Interviewer: What surface of the target does this binder cover?

Designer: It covers a helix, a neighbouring strand and their adjoining loops on the UPF0735 ACT domain-containing protein Helmi_18680, from Heliobacterium modesticaldum. The structures and binding changes we discuss are all computed, not measured.

Interviewer: The target's sequence is: MNDGGKRFYLVDGDILPEAILKTALVNEMLAKGEVTKVSEAVEKVGLSRSAYYKYKDGVLPFREPGRSNIVSVSLLLEHHPGILSRVLNTVAAMEGNILTINQSVPEKGLAPVAFVLDRSRMSVDLPRLLAELRQLTGVRSAQLVGSEEE

The starting minibinder, 92 residues long, is: MKTLAELYKEAAKEAIEKKDLTPEDKKFLKAVIESAPLENADPSERVYLFIDSDGQIQVFGGTIPLTGEAVFFLEFFVDEDGKARAVVVKLR

Structure prediction before any mutation:
Amino acid sequence: MNDGGKRFYLVDGDILPEAILKTALVNEMLAKGEVTKVSEAVEKVGLSRSAYYKYKDGVLPFREPGRSNIVSVSLLLEHHPGILSRVLNTVAAMEGNILTINQSVPEKGLAPVAFVLDRSRMSVDLPRLLAELRQLTGVRSAQLVGSEEE
Amino acid sequence: MKTLAELYKEAAKEAIEKKDLTPEDKKFLKAVIESAPLENADPSERVYLFIDSDGQIQVFGGTIPLTGEAVFFLEFFVDEDGKARAVVVKLR
Repeated sequence: MNDGGKRFYLVDGDILPEAILKTALVNEMLAKGEVTKVSEAVEKVGLSRSAYYKYKDGVLPFREPGRSNIVSVSLLLEHHPGILSRVLNTVAAMEGNILTINQSVPEKGLAPVAFVLDRSRMSVDLPRLLAELRQLTGVRSAQLVGSEEE
Repeated sequence: MKTLAELYKEAAKEAIEKKDLTPEDKKFLKAVIESAPLENADPSERVYLFIDSDGQIQVFGGTIPLTGEAVFFLEFFVDEDGKARAVVVKLR
């Protein structure tokens, strides 16, 4: 990683310093609207304002290991009956929620397909989904588009 | 005497009945497919049909610029033997 991004780690909360845990609590209280002012939130958890502002942007909820739940997948499909159906069935079986689908005009027997996916409820991670799609008959390629994966 | 649209609707009803779906979903899909706008189907091209939860239908032939959330997808085509076929997918 050059200097293009922050470095984040996944850490067991039981070993975190108290100030970091309290910072996470304040962020959660504000996001849920349980309080509207930082001063009120930090007082409730016993955290100083200076400590909160020091840590607030470096503590994130775990549910998102650094990336959006909305992703784009690009496929190159052989233009053959049932292939798109099999792709869509595979995504649905993994509980991926497709928001858009774009298939372009087939050229030389191949159709480019892109879909936008909400992965928030998906039962597998993205590498597993891509591997499953690549194994399907008639799928020439499958990859993420616009991913922050560097 | 049957049109391609009529043959596709018959194929869809058969595919819906065989698909592992709830009786409620089967009833919904069979009702929606009756109104599917398939009259201009070209037997040399596949037809793609997307259905949302309100029963609204989007039909595509050559390209698919789908927007909005769909619950069901159907693909229609004429097979090597000249028979109308349908495939049903539950998207969520």

Each step mutates the running best, initially this binder. What does Phe77→Ile/Val87→Tyr do?

Designer: It is predicted to leave binding about the same, so the starting design stays. Ile77 rests on the target's Pro81, as the phenylalanine does. Tyr87 keeps the valine's contact with target Ser85 and also reaches Pro81 and Gly82, but the wider footprint brings no net benefit.

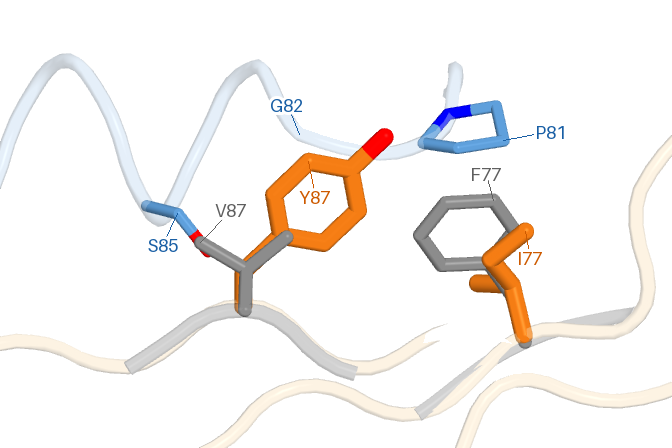
Val87→Tyr/Phe77→Ile beside target Pro81, Gly82 and Ser85, with old side chains gray, new ones orange and target residues blue. Only one of the repeated predictions is pictured each time, with dashes for its possible hydrogen bonds; some don't hold up in repeat predictions, and the text doesn't count them.

Interviewer: How about Ile33→Asp/Arg46→Asn/Ile64→Val?

Designer: That design is predicted to bind worse. Asn46 lacks the arginine's hydrogen bonds to target His79 and His80. Val64 loses the isoleucine's snug fit against target Ile101 and Gln103, and the backbone hydrogen bonds from the binder's strand to both residues disappear. Loosened strand pairing is a plausible cause, though Asp33, with no lasting target contact, could also unsettle its own helix.

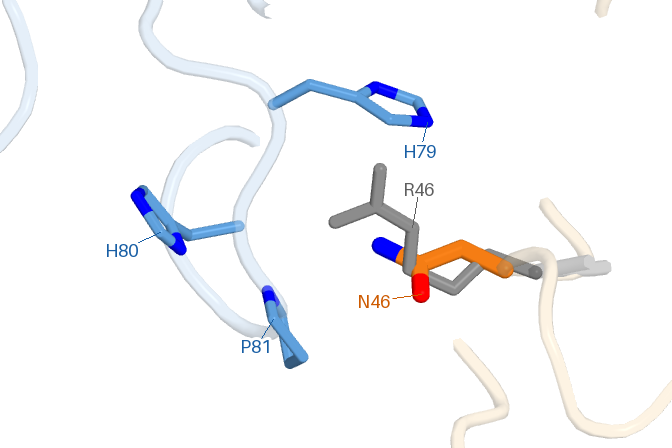
Arg46→Asn beside target His79, His80 and Pro81.

Interviewer: And Arg46→Tyr/Ile64→Val/Phe73→Val?

Designer: Together they are predicted to diminish binding greatly. Tyr46 still lies along the target's histidine loop, but Val64 only grazes target Gln103. Where Phe73 covers Leu84, Ser85 and Leu88 on the target helix, valine just brushes Leu88. Shrinking two hydrophobic side chains probably leaves the interface poorly filled.

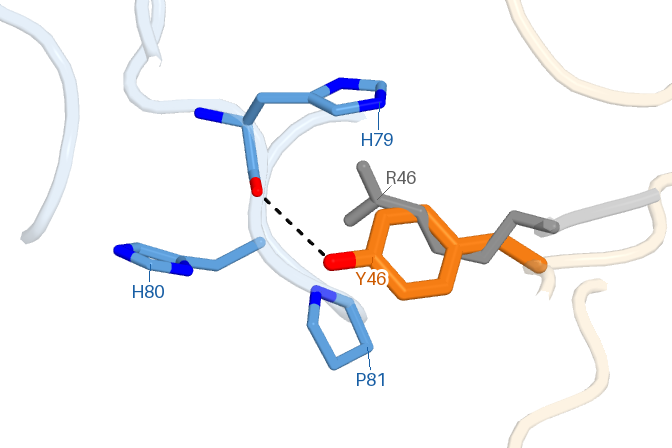
Arg46→Tyr with target His79, His80 and Pro81.

Interviewer: What happens with Phe60→Tyr/Leu66→Tyr?

Designer: This pair is predicted to boost binding and becomes the running best. Tyr66 keeps the leucine's packing and backbone hydrogen bond with target Ile101, and both it and binder Thr67 now meet target Thr100. Neither ring at position 60 holds a target contact. Broader coverage of the target strand may explain the gain, but neither mutation is tested alone.

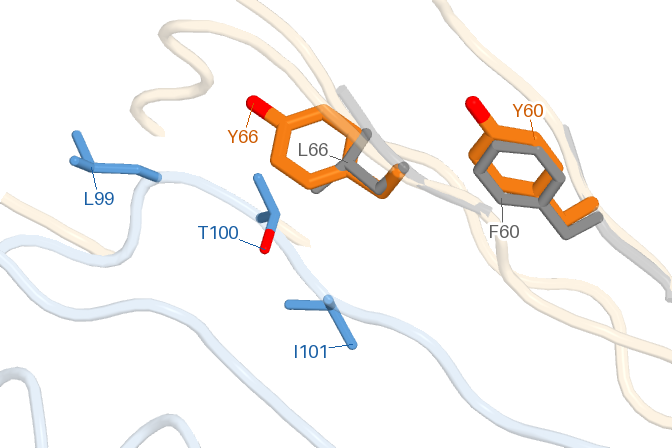
Leu66→Tyr/Phe60→Tyr with target Leu99, Thr100 and Ile101.

Interviewer: From there, what does Ile64→Val/Tyr66→Leu/Thr67→Gly give?

Designer: A design predicted to bind far worse. Positions 64 and 66 lose their backbone hydrogen bonds to target Gln103 and Ile101, and Gly67 hardly reaches Thr100. The binder shifts, and its Thr63 leaves target Ser104 and Val105. All three mutations lie in the pairing strand, which glycine's flexibility may further destabilize.

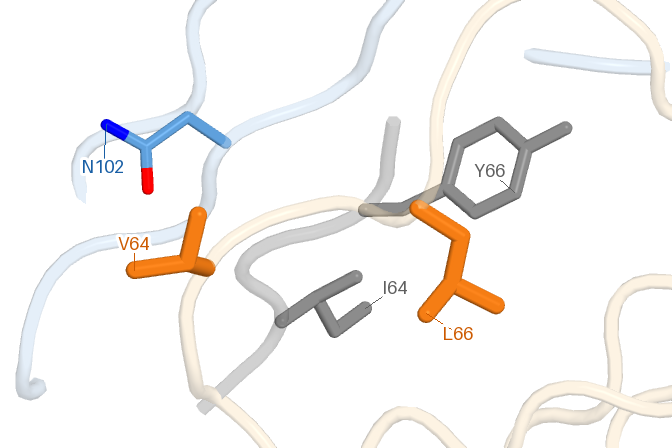
Ile64→Val/Tyr66→Leu near target Asn102, with the old binder laid onto the new pose.

Interviewer: What about Ile64→His/Val87→Ala?

Designer: It is predicted to diminish binding sharply. His64 gives up the isoleucine's backbone bond and packing with target Gln103, while Ala87 scarcely reaches target Ser85. Binder Thr63 and Thr67 lose their contacts too. A polar ring may fit badly where the branched hydrophobic chain sits, although the alanine could share the blame.

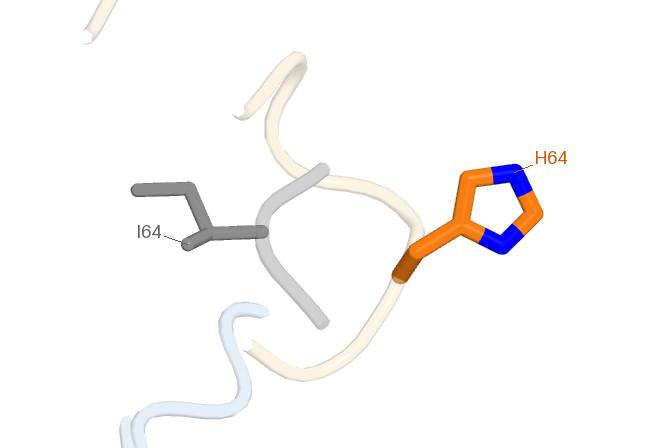
Ile64→His, with the old binder overlaid on the new pose and no target residue near enough to draw.

Interviewer: And Phe73→Trp alone?

Designer: The binder is predicted to bind much worse. Both rings touch target Leu84, Ser85 and Leu88, so the contacts don't explain it. The larger indole may simply be too bulky against this helix.

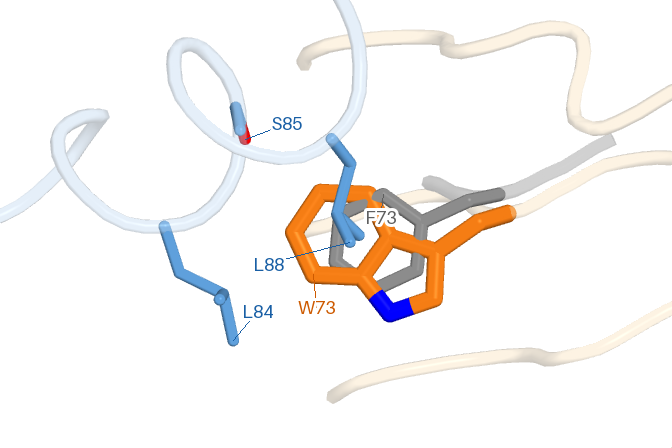
Phe73→Trp against target Leu84, Ser85 and Leu88.

Interviewer: How does Thr63→Asn fare?

Designer: It is predicted to diminish binding. Threonine in this binder loop sits against target Ser104 and Val105, whereas asparagine only skims them and Gln103. Its polar amide is probably a poorer partner for the valine.

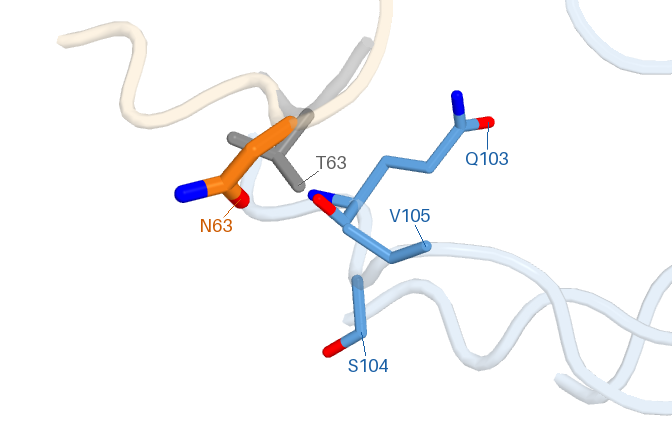
Thr63→Asn near target Gln103, Ser104 and Val105.

Interviewer: What of Arg46→His/Thr63→His?

Designer: Predicted binding is about level, so the running best stays. His46 still lies against target His79, His80 and Pro81, without the arginine's hydrogen bonds. His63 lets go of target Ser104 but keeps Val105. Set beside the asparagine result, that suggests Val105 is the more useful contact.

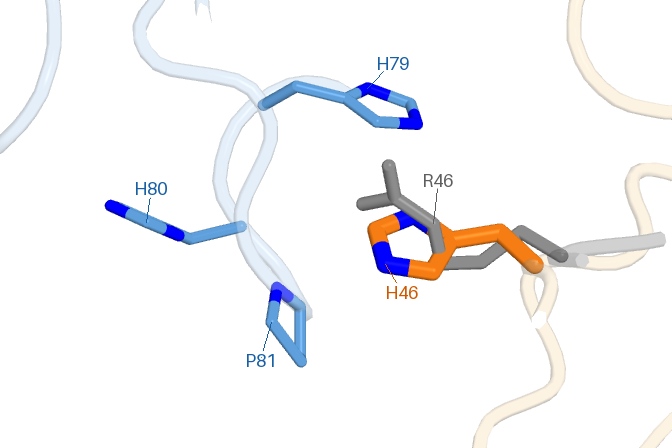
Arg46→His beside target His79, His80 and Pro81.

Interviewer: And Phe77→Trp alone?

Designer: It is predicted to boost binding slightly and is carried forward. Either ring rests on target Pro81, while binder Val87 eases away from target Ser85. Aromatic faces stack well on proline, so the broader indole may cover it better, though it finds no new partner.

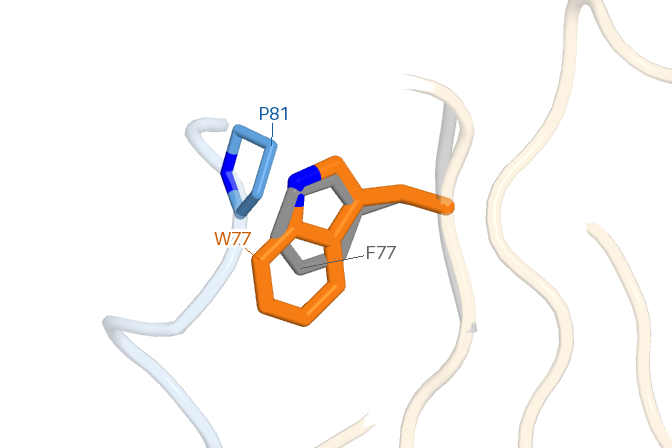
Phe77→Trp against target Pro81.

Interviewer: What does Arg46→Asp/Leu49→Val/Tyr66→Val do?

Designer: That combination is predicted to bind worse. Asp46 loses both target histidines and keeps only Pro81. Val66 retains the backbone bond to target Ile101 but not the tyrosine's packing on it, and position 49 stays off the interface. The cost could come from the thinner packing or from the negative charge at 46.

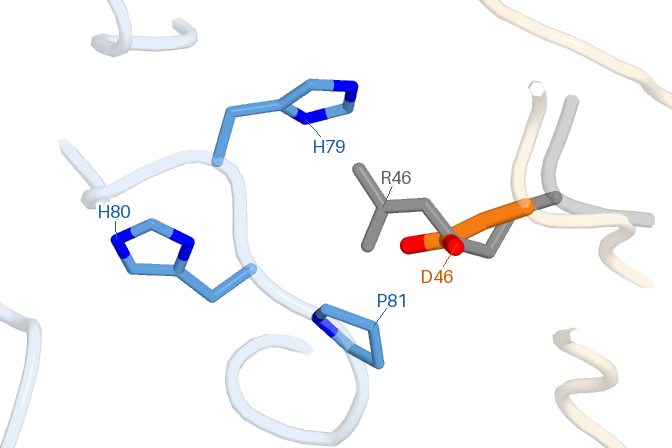
Arg46→Asp near target His79, His80 and Pro81.

Interviewer: And Arg46→Ala/Leu49→Val?

Designer: It is predicted to bind about as well, and is not kept. Ala46 loses all the arginine's contacts with the target's histidine loop, and Val49 again makes none. Those hydrogen bonds thus appear dispensable, which points to Val66 or the aspartate itself in the previous step.

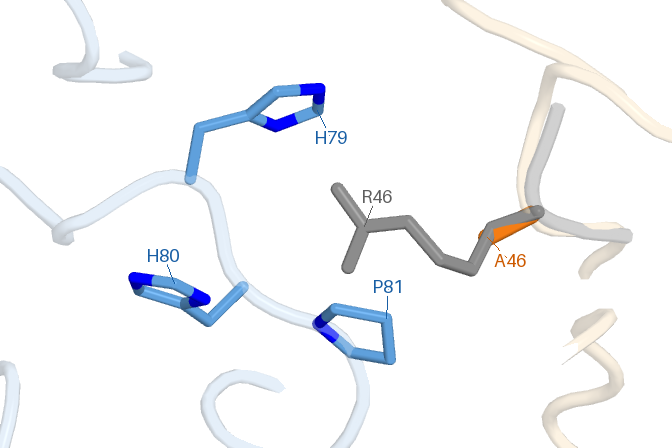
Arg46→Ala with target His79, His80 and Pro81.

Interviewer: How about Arg46→His/Phe73→Tyr?

Designer: Predicted binding holds roughly steady, and the running best stands. His46 again keeps the loop packing without the hydrogen bonds. Tyr73 covers target Leu84, Ser85 and Leu88 just as phenylalanine does, so this site seems to accept an added hydroxyl more readily than a second ring.

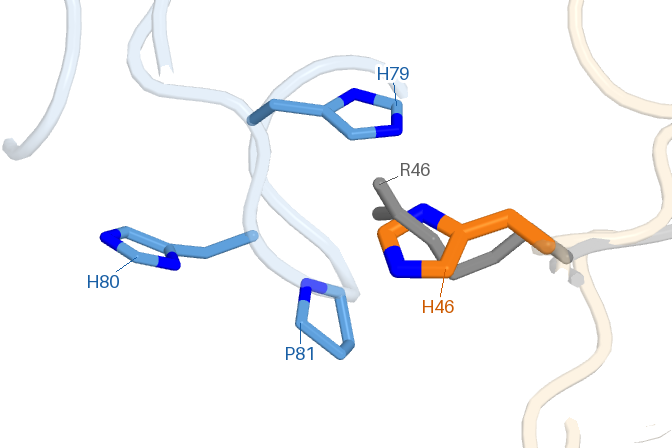
Arg46→His alongside target His79, His80 and Pro81.

Interviewer: What comes of Ile64→Val/Tyr66→Leu?

Designer: The pair is predicted to diminish binding greatly. The binder strand slips by two residues: position 64 bonds to the backbone of target Ile101 instead of Gln103, and 66 to Leu99 instead of Ile101. Leu66 touches a long stretch of the target, but apparently in a less favorable register. Since the starting design has Leu66 without slipping, Val64 is the likelier cause.

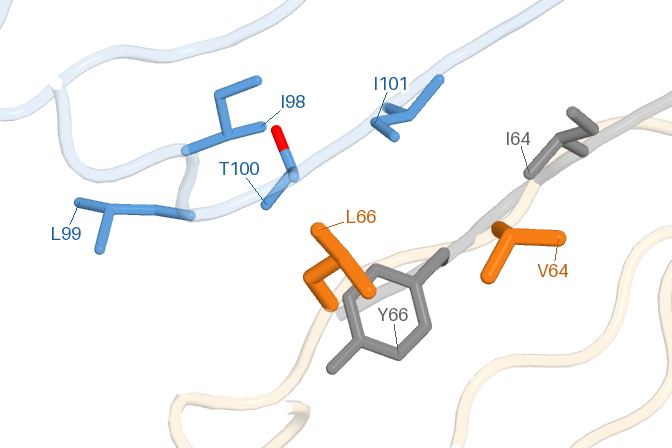
Tyr66→Leu/Ile64→Val along target Ile98, Leu99, Thr100 and Ile101, with the old binder laid onto the new pose.

Interviewer: And Lys27→Glu/Pro65→Ser/Val87→Glu?

Designer: This design is predicted to bind slightly better and becomes the running best. Glu87 settles against target Ser85, which the valine only brushes. Ser65, like the proline, just skims target Ile101 and Asn102, and position 27 remains off the interface. Binder Tyr66 loses its packing on Ile101. The Ser85 contact could help, as could removing proline from a strand, but the effects can't be separated.

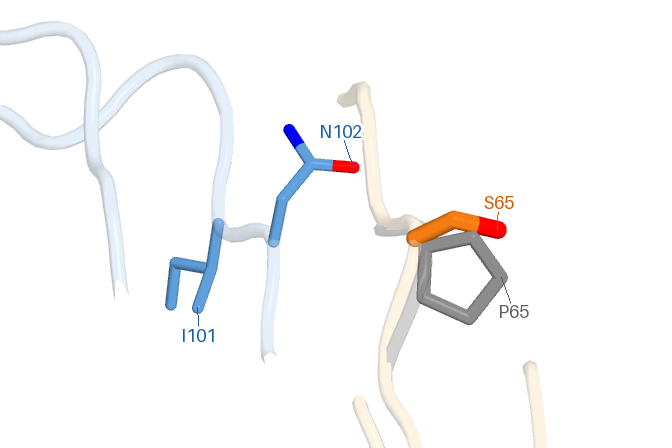
Pro65→Ser near target Ile101 and Asn102.

Interviewer: Which design is best overall?

Designer: The one carrying Lys27→Glu/Phe60→Tyr/Pro65→Ser/Leu66→Tyr/Phe77→Trp/Val87→Glu. It is predicted to bind far better than the start, and its interface is modelled with confidence.

Its sequence is: MKTLAELYKEAAKEAIEKKDLTPEDKEFLKAVIESAPLENADPSERVYLFIDSDGQIQVYGGTISYTGEAVFFLEFWVDEDGKARAEVVKLR

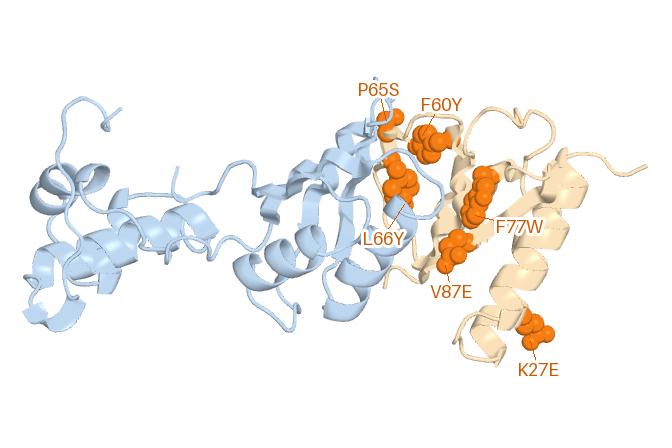
The whole final complex, with the target pale blue, the binder pale orange and side chains that differ from the start as orange spheres.

Interviewer: So what does this target want from a binder?

Designer: The predictions favor a binder strand paired in register, with Ile64 bonded to the backbone of target Gln103 and Tyr66 to that of Ile101. Every design with valine or histidine at 64 is predicted to bind worse, though each carries other mutations. Tyrosine is favored at 66, with the caveat that its gain comes alongside Tyr60. Position 63 seems to need a side chain that sits against target Val105, as threonine does and asparagine doesn't.

Against target Leu84, Ser85 and Leu88, the predictions favor a single aromatic ring at binder position 73, phenylalanine or apparently tyrosine. Tryptophan is strongly disfavored there, yet slightly preferred at 77, over target Pro81. Glutamate at 87 is compatible with target Ser85, and binder Arg46 looks replaceable by histidine or alanine despite its hydrogen bonds. The main things to avoid are disturbing the strand pairing and making position 73 much larger or, probably, much smaller.